Q: What chemical problem does this site pose for a binder?

A: The target is a DNA-binding protein from Chitinophagaceae, and the site mixes two kinds of surface. Greasy side chains from helices, strands and loops sit among several lysines, so a binder has to cover nonpolar patches while also coping with positive charge. Exposed backbone offers hydrogen bonds as well. Every structure and every outcome discussed here comes from a prediction model; no assay has measured any of it.

Q: Here are the two chains, each numbered sequentially from its first residue rather than by an antibody scheme.
Target sequence: MCKFITVALAAMITSFSVSAQTKITPDEAAKHIGDSVIVCGKIFGGRYFDKGENKITLLNMGAAYPQSPLTIVIEEAGRKNFTLKPEEFYTDKEVCISGVIKEFKGKPQIIVAKEADIVVKK
Starting nanobody: QVQLVESGGGLVQAGGSLRLSCAASGFTVTILAMAWYRQAPGKEREWVAAIITKDDKTRYADSVKGRFTISRDNAKNTVYLQMNSLKPEDTAVYYCNVVAEETSLSSGHYWGQGTQVTVSA

Backbone model:
Amino acid sequence: MCKFITVALAAMITSFSVSAQTKITPDEAAKHIGDSVIVCGKIFGGRYFDKGENKITLLNMGAAYPQSPLTIVIEEAGRKNFTLKPEEFYTDKEVCISGVIKEFKGKPQIIVAKEADIVVKK
Amino acid sequence: QVQLVESGGGLVQAGGSLRLSCAASGFTVTILAMAWYRQAPGKEREWVAAIITKDDKTRYADSVKGRFTISRDNAKNTVYLQMNSLKPEDTAVYYCNVVAEETSLSSGHYWGQGTQVTVSA
Repeated sequence: MCKFITVALAAMITSFSVSAQTKITPDEAAKHIGDSVIVCGKIFGGRYFDKGENKITLLNMGAAYPQSPLTIVIEEAGRKNFTLKPEEFYTDKEVCISGVIKEFKGKPQIIVAKEADIVVKK
Repeated sequence: QVQLVESGGGLVQAGGSLRLSCAASGFTVTILAMAWYRQAPGKEREWVAAIITKDDKTRYADSVKGRFTISRDNAKNTVYLQMNSLKPEDTAVYYCNVVAEETSLSSGHYWGQGTQVTVSA
């Protein structure tokens, strides 16, 4: 009777990142600084700042400027890959946006690099 | 069942032309935009051109302006890319992309399988 050597070679399973994204409203953004979220709400307006050294696109989610509880930021490098002019197209639309909530000068923001992270709701 | 079917790719000499087509079917929600992306070997996928379905406004990447023309057939949900004055650096897999409204938390972006374009020197 030979020895049974069961060598269970533990396969190094690459961890699947199960992203449990919290779904929030724009008004909840300040409670989720640093979190990866899905935020759903209306875009009330936006602006493309294309003058000066640092070009940037801002969208106001949840309320109009200056009361907007969440700013959506599209940096110039990412904007070049947008099919849509975001400040024109998304105004008055209900959207869901995936991203990490950050803080800039005491206000919540999400930096959106990819157009696919902005989804227009029916 | 949503389907995007690209066609019209192939091998062409530099300075030549190709016309790509993408037929979209099975959408039960509003299509907002149709676009072309491309991916060269070892590079990230990049946007090439787009058309907004509401008003047919078009946009182009700087690298293709004046050489490529996007258009669509509004009756057939088909988008075209006319590629003129082709260069070897235009060699890539070209992907059709549709941006649509969605009824769930899906991305709202739909992709074809791609069609190969090869431009020889």
How does the starting nanobody sit on the target?

A: In the model, binder Leu32 in CDR1 packs on target Phe89 and Val120. In CDR2, binder Arg59 hydrogen-bonds to the backbone of target Phe82 and Thr83 and lies against Lys85. In CDR3, binder Glu102 packs on target Val119 and pairs backbone to backbone with Val120, while binder Leu105 covers Ile38 and binder His109 rests on Glu115 and Ala116. This is the first working design.

Q: Take a variant with two edits, L32F + R59N. One enlarges the CDR1 contact with target Phe89 and Val120; the other replaces the CDR2 arginine. What happens?

A: Predicted affinity falls, and the working design stays as it is. The model places neither new side chain with confidence, so their contacts can't be read. Asn59 is shorter than arginine and uncharged, which may cost the hold on target Phe82, Thr83 and Lys85, but the pair doesn't show which edit is responsible.

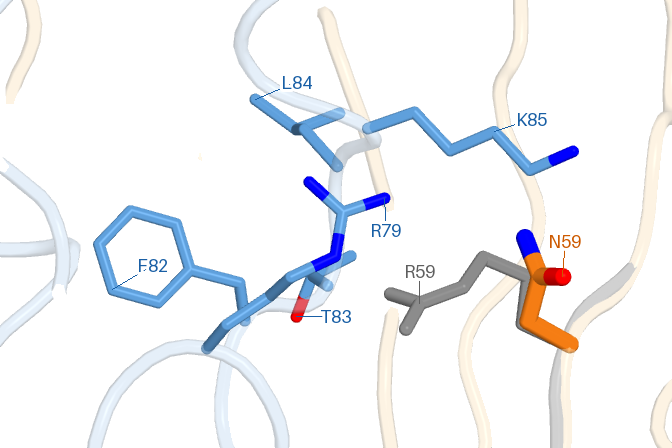
Close-up of R59N laid onto the earlier design's pose, with the old side chain gray, the new one orange and target residues Phe82, Thr83, Leu84 and Lys85 among those in blue. In every panel, a dashed line is a polar contact in that particular model; the discussion ignores those that don't recur across predictions.

Q: Next is T103I, in CDR3. Binder Thr103 only grazes target Lys121. What does isoleucine do there?

A: Predicted affinity rises, so T103I joins the working design. Ile103 now packs on target Lys122, probably because its larger nonpolar side chain can cover the greasy stretch of a lysine. The gain comes despite a loss elsewhere: binder Trp47 no longer packs on target Thr83.

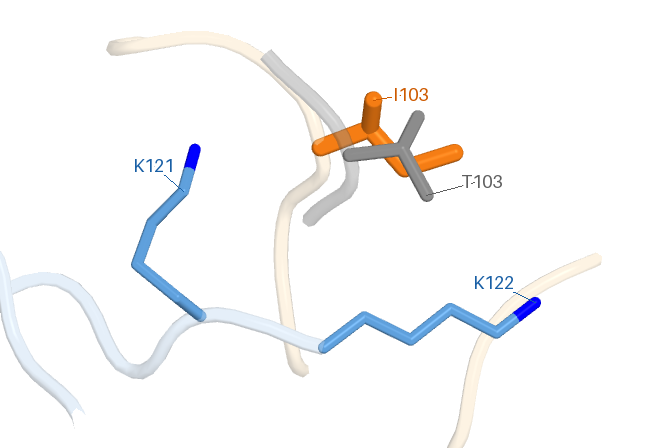
Close-up of T103I beside target Lys121 and Lys122.

Q: Now R59Y by itself, an aromatic side chain in place of the CDR2 arginine?

A: The prediction is much weaker affinity, and Arg59 stays. Arginine holds the backbone of target Phe82 and Thr83 and packs on Lys85, whereas Tyr59 gets no placement the model trusts. Tyrosine can hydrogen-bond but has no positive charge, and it apparently doesn't stand in for arginine here.

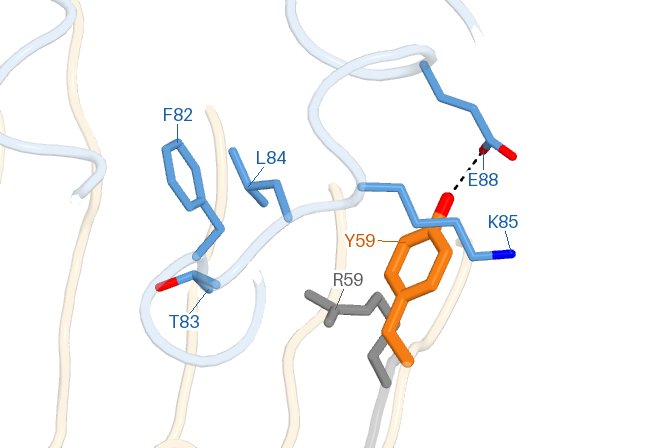
Close-up of R59Y near target Phe82, Thr83, Leu84, Lys85 and Glu88.

Q: L32I keeps the CDR1 residue greasy and changes only its shape. Does that matter?

A: It does: predicted affinity falls, and Leu32 remains. Leucine touches both target Phe89 and Val120, while Ile32 keeps only Phe89. The two side chains are equally nonpolar, so the likely cost is the lost contact with Val120.

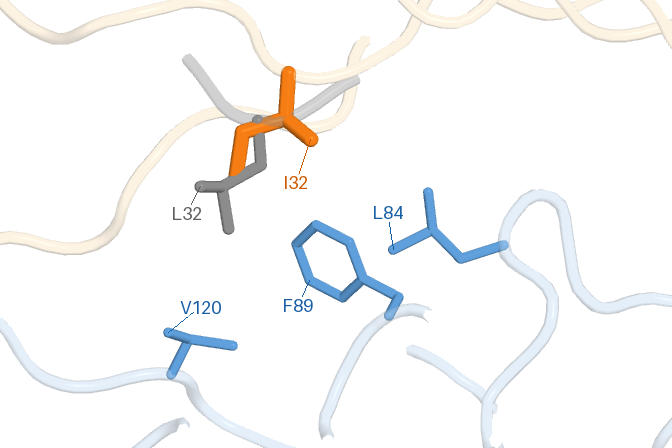
Close-up of L32I near target Leu84, Phe89 and Val120.

Q: E101S swaps an acidic CDR3 residue, which packs on target Lys122, for a small polar one. How does it fare?

A: Predicted affinity drops, and the edit is not kept. Glu101 brings a negative charge to a lysine. Serine is both shorter and neutral, so it probably gives up reach as well as charge, and the model shows no dependable contact for it.

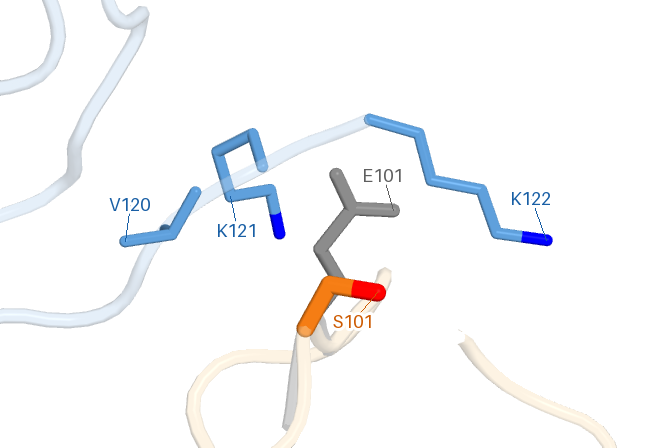
Close-up of E101S near target Val120, Lys121 and Lys122.

Q: In CDR2, binder Ile52 lightly touches target Leu84. What about I52F, which is bigger and aromatic?

A: This variant is predicted to bind far less tightly, and Ile52 stays. Phe52 has no reliable position in the model. The added bulk may not fit, though so light a starting contact doesn't explain so large a fall.

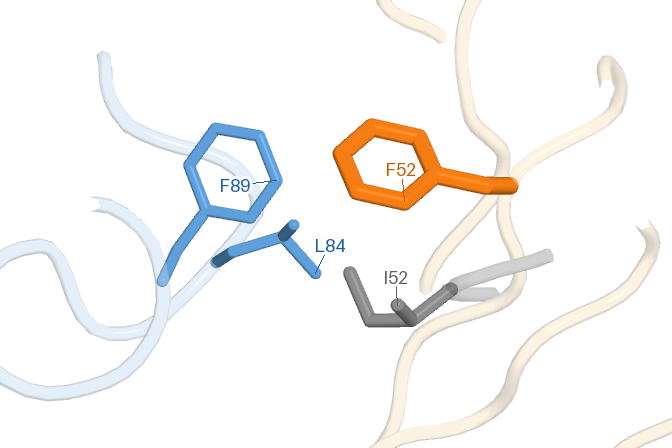
Close-up of I52F near target Leu84 and Phe89.

Q: R59K + S106G pairs a charge-preserving edit in CDR2 with the loss of a side chain in CDR3, where binder Ser106 grazes target Val119. And the outcome?

A: Predicted affinity falls steeply, so neither edit is carried forward. Neither new residue is placed confidently. Lysine keeps arginine's positive charge but has a smaller polar end, which may hold the backbone of target Phe82 and Thr83 less well. Glycine could also contribute, and this variant can't separate the two.

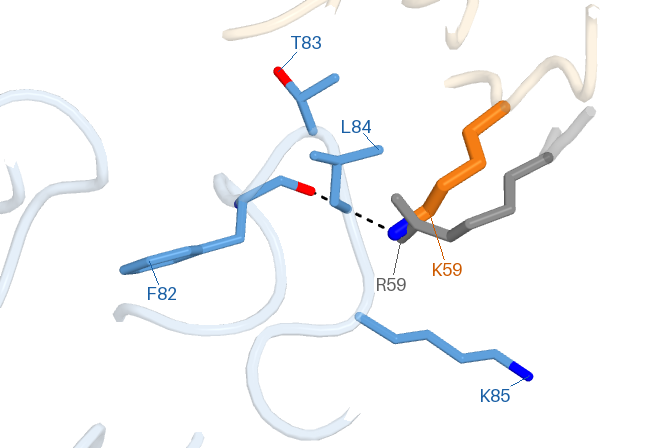
Close-up of R59K near target Phe82, Thr83, Leu84 and Lys85.

Q: R59L, then, a purely greasy side chain at the same position?

A: It brings another large fall in predicted affinity, and arginine is retained. Leucine's side chain can't form hydrogen bonds, so it cannot replace those that Arg59 makes to the backbone of target Phe82 and Thr83. That loss is the likely reason.

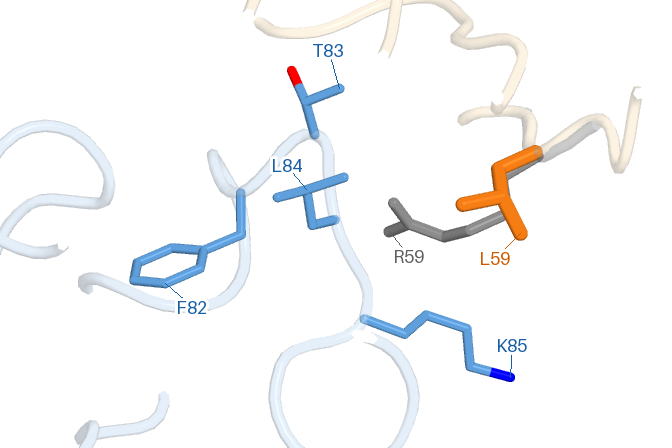
Close-up of R59L laid onto the earlier design's pose, near target Phe82, Thr83, Leu84 and Lys85.

Q: A33K + E101W puts a long charged residue in CDR1, where binder Ala33 lightly touches target Thr83 and Leu84, and a large aromatic one where Glu101 meets target Lys122. What does the model say?

A: Affinity is predicted to be much lower, and both original residues stay. The model is unsure where either new side chain goes. Lys33 adds bulk and charge, while Trp101 removes the negative charge facing Lys122. Either could hurt, and the fall can't be assigned to one of them.

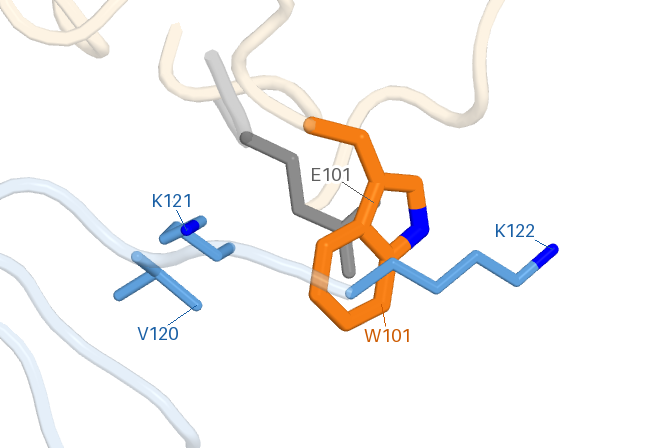
Close-up of E101W near target Val120, Lys121 and Lys122.

Q: Back at position 52, I52G removes the side chain altogether. How does that compare with the working design?

A: Far worse in predicted affinity, so Ile52 stays. Glycine has no side chain to reach target Leu84, and it makes the loop more flexible. Since phenylalanine also falls badly here, the position seems sensitive to size in both directions, although the faint contact with Leu84 accounts for little of that.

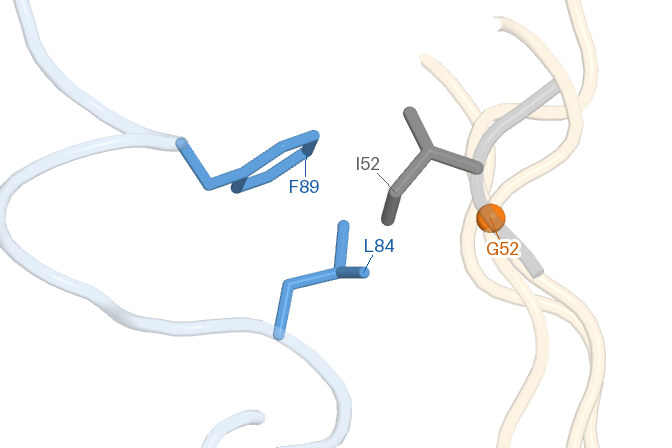
Close-up of I52G near target Leu84 and Phe89.

Q: S106V places a greasy residue near target Val119. Does it help?

A: No, predicted affinity falls and Ser106 stays. Val106 grazes target Val119 just as serine does, so the contacts offer no explanation.

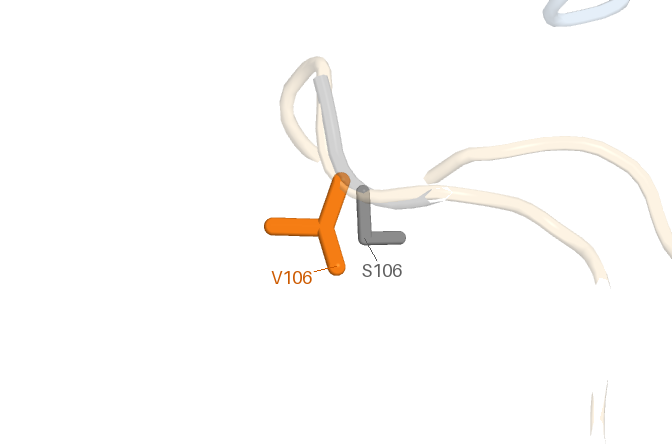
Close-up of S106V, with no target residue close enough to be drawn.

Q: And S106T, close to valine in size but keeping serine's hydroxyl?

A: Predicted affinity is essentially unchanged, and with no gain the working design keeps serine. Thr106 has the same slight touch on target Val119. Keeping the hydroxyl may be why threonine is tolerated better than valine, but the contacts don't confirm it.

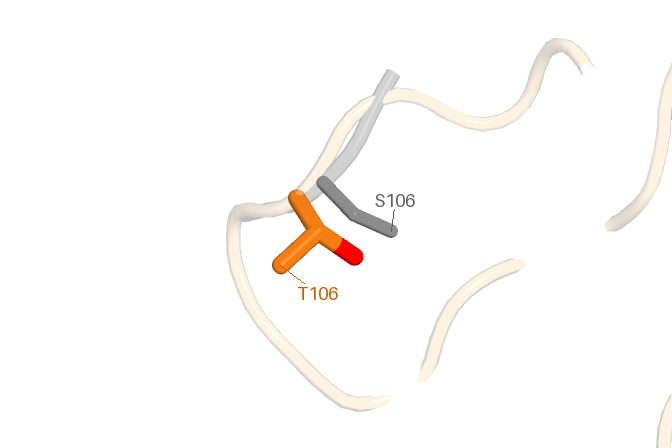
Close-up of S106T, with no target residue close enough to be drawn.

Q: E101D keeps the negative charge opposite target Lys122 on a side chain one carbon shorter. Is charge enough?

A: Apparently not: predicted affinity falls sharply, and Glu101 is retained. Asp101 has no trustworthy placement. The shorter reach is a plausible cause, but it doesn't explain why aspartate does even worse than serine.

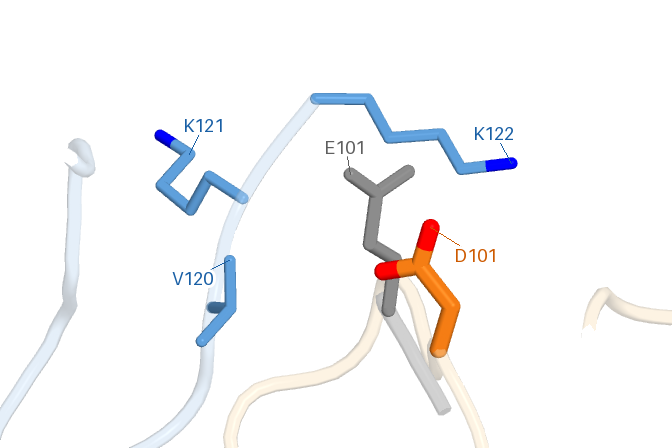
Close-up of E101D near target Val120, Lys121 and Lys122.

Q: R59H + E101Y changes both charged contacts at once, Arg59 in CDR2 and Glu101 in CDR3. What follows?

A: A steep fall in predicted affinity, with neither edit kept. Both new side chains lack a confident position. Histidine is shorter than arginine, and tyrosine lacks glutamate's charge, so either contact may suffer; the pair leaves their shares unknown.

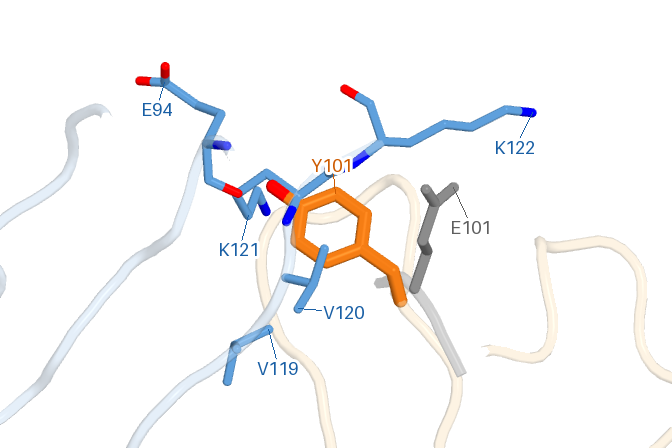
Close-up of E101Y laid onto the earlier design's pose, near target Glu94, Val119, Val120, Lys121 and Lys122.

Q: E102V replaces the neighboring acid, which packs on target Val119 while its backbone pairs with Val120. What does valine change?

A: Predicted affinity rises, and E102V enters the working design. Val102 still packs on target Val119, and its backbone now bonds with Lys122 as well as Val120. A nonpolar side chain probably suits Val119 better than a charged one. Binder Asn97 also gains a hydrogen bond to target Thr83.

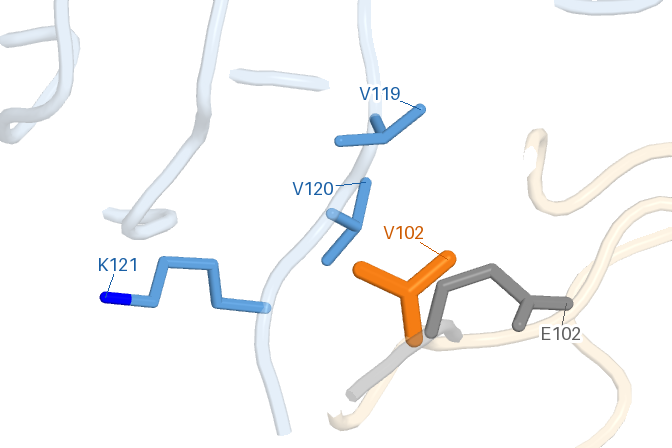
Close-up of E102V near target Val119, Val120 and Lys121.

Q: L32F + V99I enlarges two greasy residues, one in CDR1 against target Phe89 and Val120, the other in CDR3 against target Thr83. How does the pair do?

A: Predicted affinity rises again, and both edits are carried forward. Phe32 keeps leucine's two contacts, while Ile99 holds Thr83 and adds target Leu84. More nonpolar surface is a reasonable explanation, but the edits aren't tested apart. Around target Thr83, binder Trp47 gains a hydrogen bond, while Tyr37 and Asn97 lose theirs and Ala35 loses its packing.

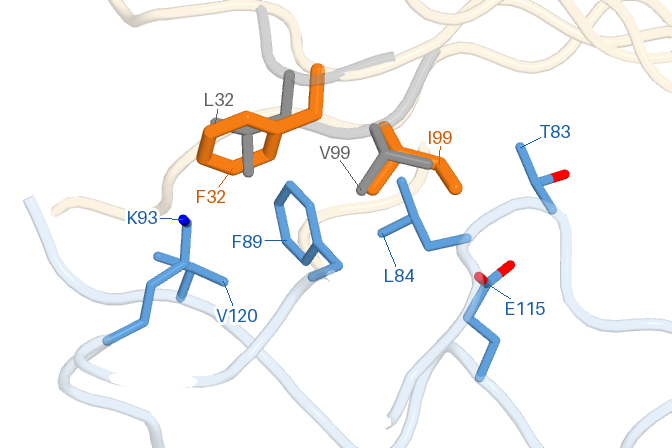
Close-up of L32F and V99I near target Thr83, Leu84, Phe89, Lys93, Glu115 and Val120.

Q: A33Y puts a large aromatic in CDR1 where small Ala33 brushes target Thr83 and Leu84. What is predicted?

A: Much weaker affinity, so Ala33 stays. Tyr33 can't be placed with confidence. It is far larger than alanine, and crowding is the likely problem.

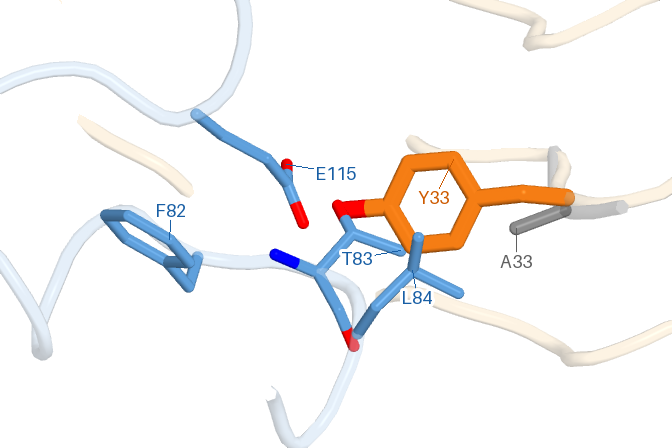
Close-up of A33Y laid onto the earlier design's pose, near target Phe82, Thr83, Leu84 and Glu115.

Q: I103D puts a negative charge beside the target's lysines, at a residue that now only lightly touches Lys122. Does the charge pay off?

A: Not in the prediction: affinity falls, and Ile103 remains. Asp103 brushes target Lys121 and Lys122, and binder Ser104 gains a backbone hydrogen bond to Lys121. However, binder Leu105 loses its packing on target Ile38, and that lost nonpolar contact may outweigh the gains.

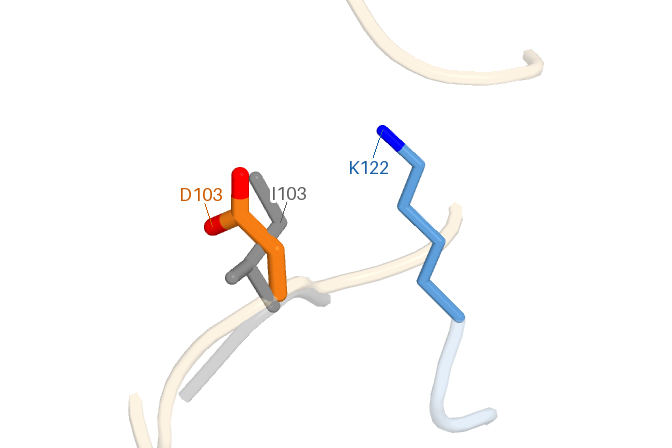
Close-up of I103D near target Lys122.

Q: Which design stands at the end, and how does it compare with the start?

A: The overall best carries L32F, V99I, E102V and T103I, and its predicted affinity is far higher than the starting nanobody's. Its modelled interface is confident, with binder Leu105 now packing on target Lys23, Ile38 and Cys96.
Final design: QVQLVESGGGLVQAGGSLRLSCAASGFTVTIFAMAWYRQAPGKEREWVAAIITKDDKTRYADSVKGRFTISRDNAKNTVYLQMNSLKPEDTAVYYCNVIAEVISLSSGHYWGQGTQVTVSA

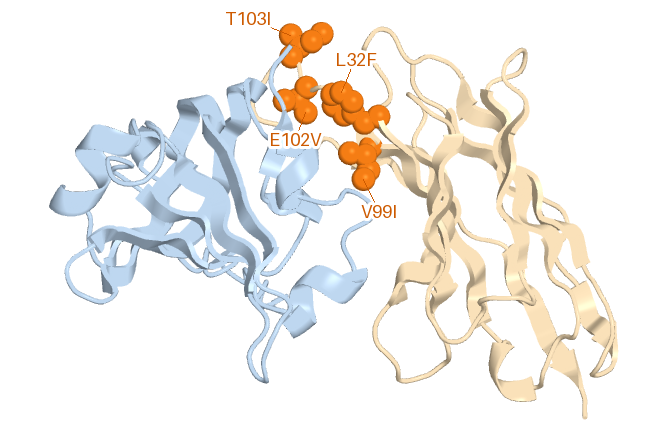
The whole final complex, with the target pale blue, the binder pale orange and the side chains that differ from the start shown as orange spheres.

Q: So what does this target want from a binder?

A: The predictions favor arginine at binder position 59, hydrogen-bonded to the backbone of target Phe82 and Thr83. Tyrosine and leucine each fail there alone, and asparagine, lysine and histidine fail alongside other edits. They also favor glutamate at 101, facing target Lys122: serine and aspartate both lose, so neither a small polar residue nor a shorter acid is a safe substitute.

Greasy side chains suit the nonpolar patches. Valine at 102 beats glutamate against target Val119, and isoleucine at 103 beats both threonine and aspartate. Phenylalanine at 32 and isoleucine at 99 look favorable together, over target Phe89, Val120, Thr83 and Leu84, but their separate contributions are unknown. Isoleucine at 32 is best avoided, since it gives up Val120.

Size matters where contacts are light. The predictions favor keeping alanine at 33, where tyrosine is costly, and isoleucine at 52, where both phenylalanine and glycine are. At 106, serine and threonine are about equal and valine is worse, for reasons the contacts don't reveal. The broad lesson is to extend nonpolar cover over the greasy patches, keep Arg59 and Glu101, and avoid assuming that a matching charge alone will replace a well-fitted side chain.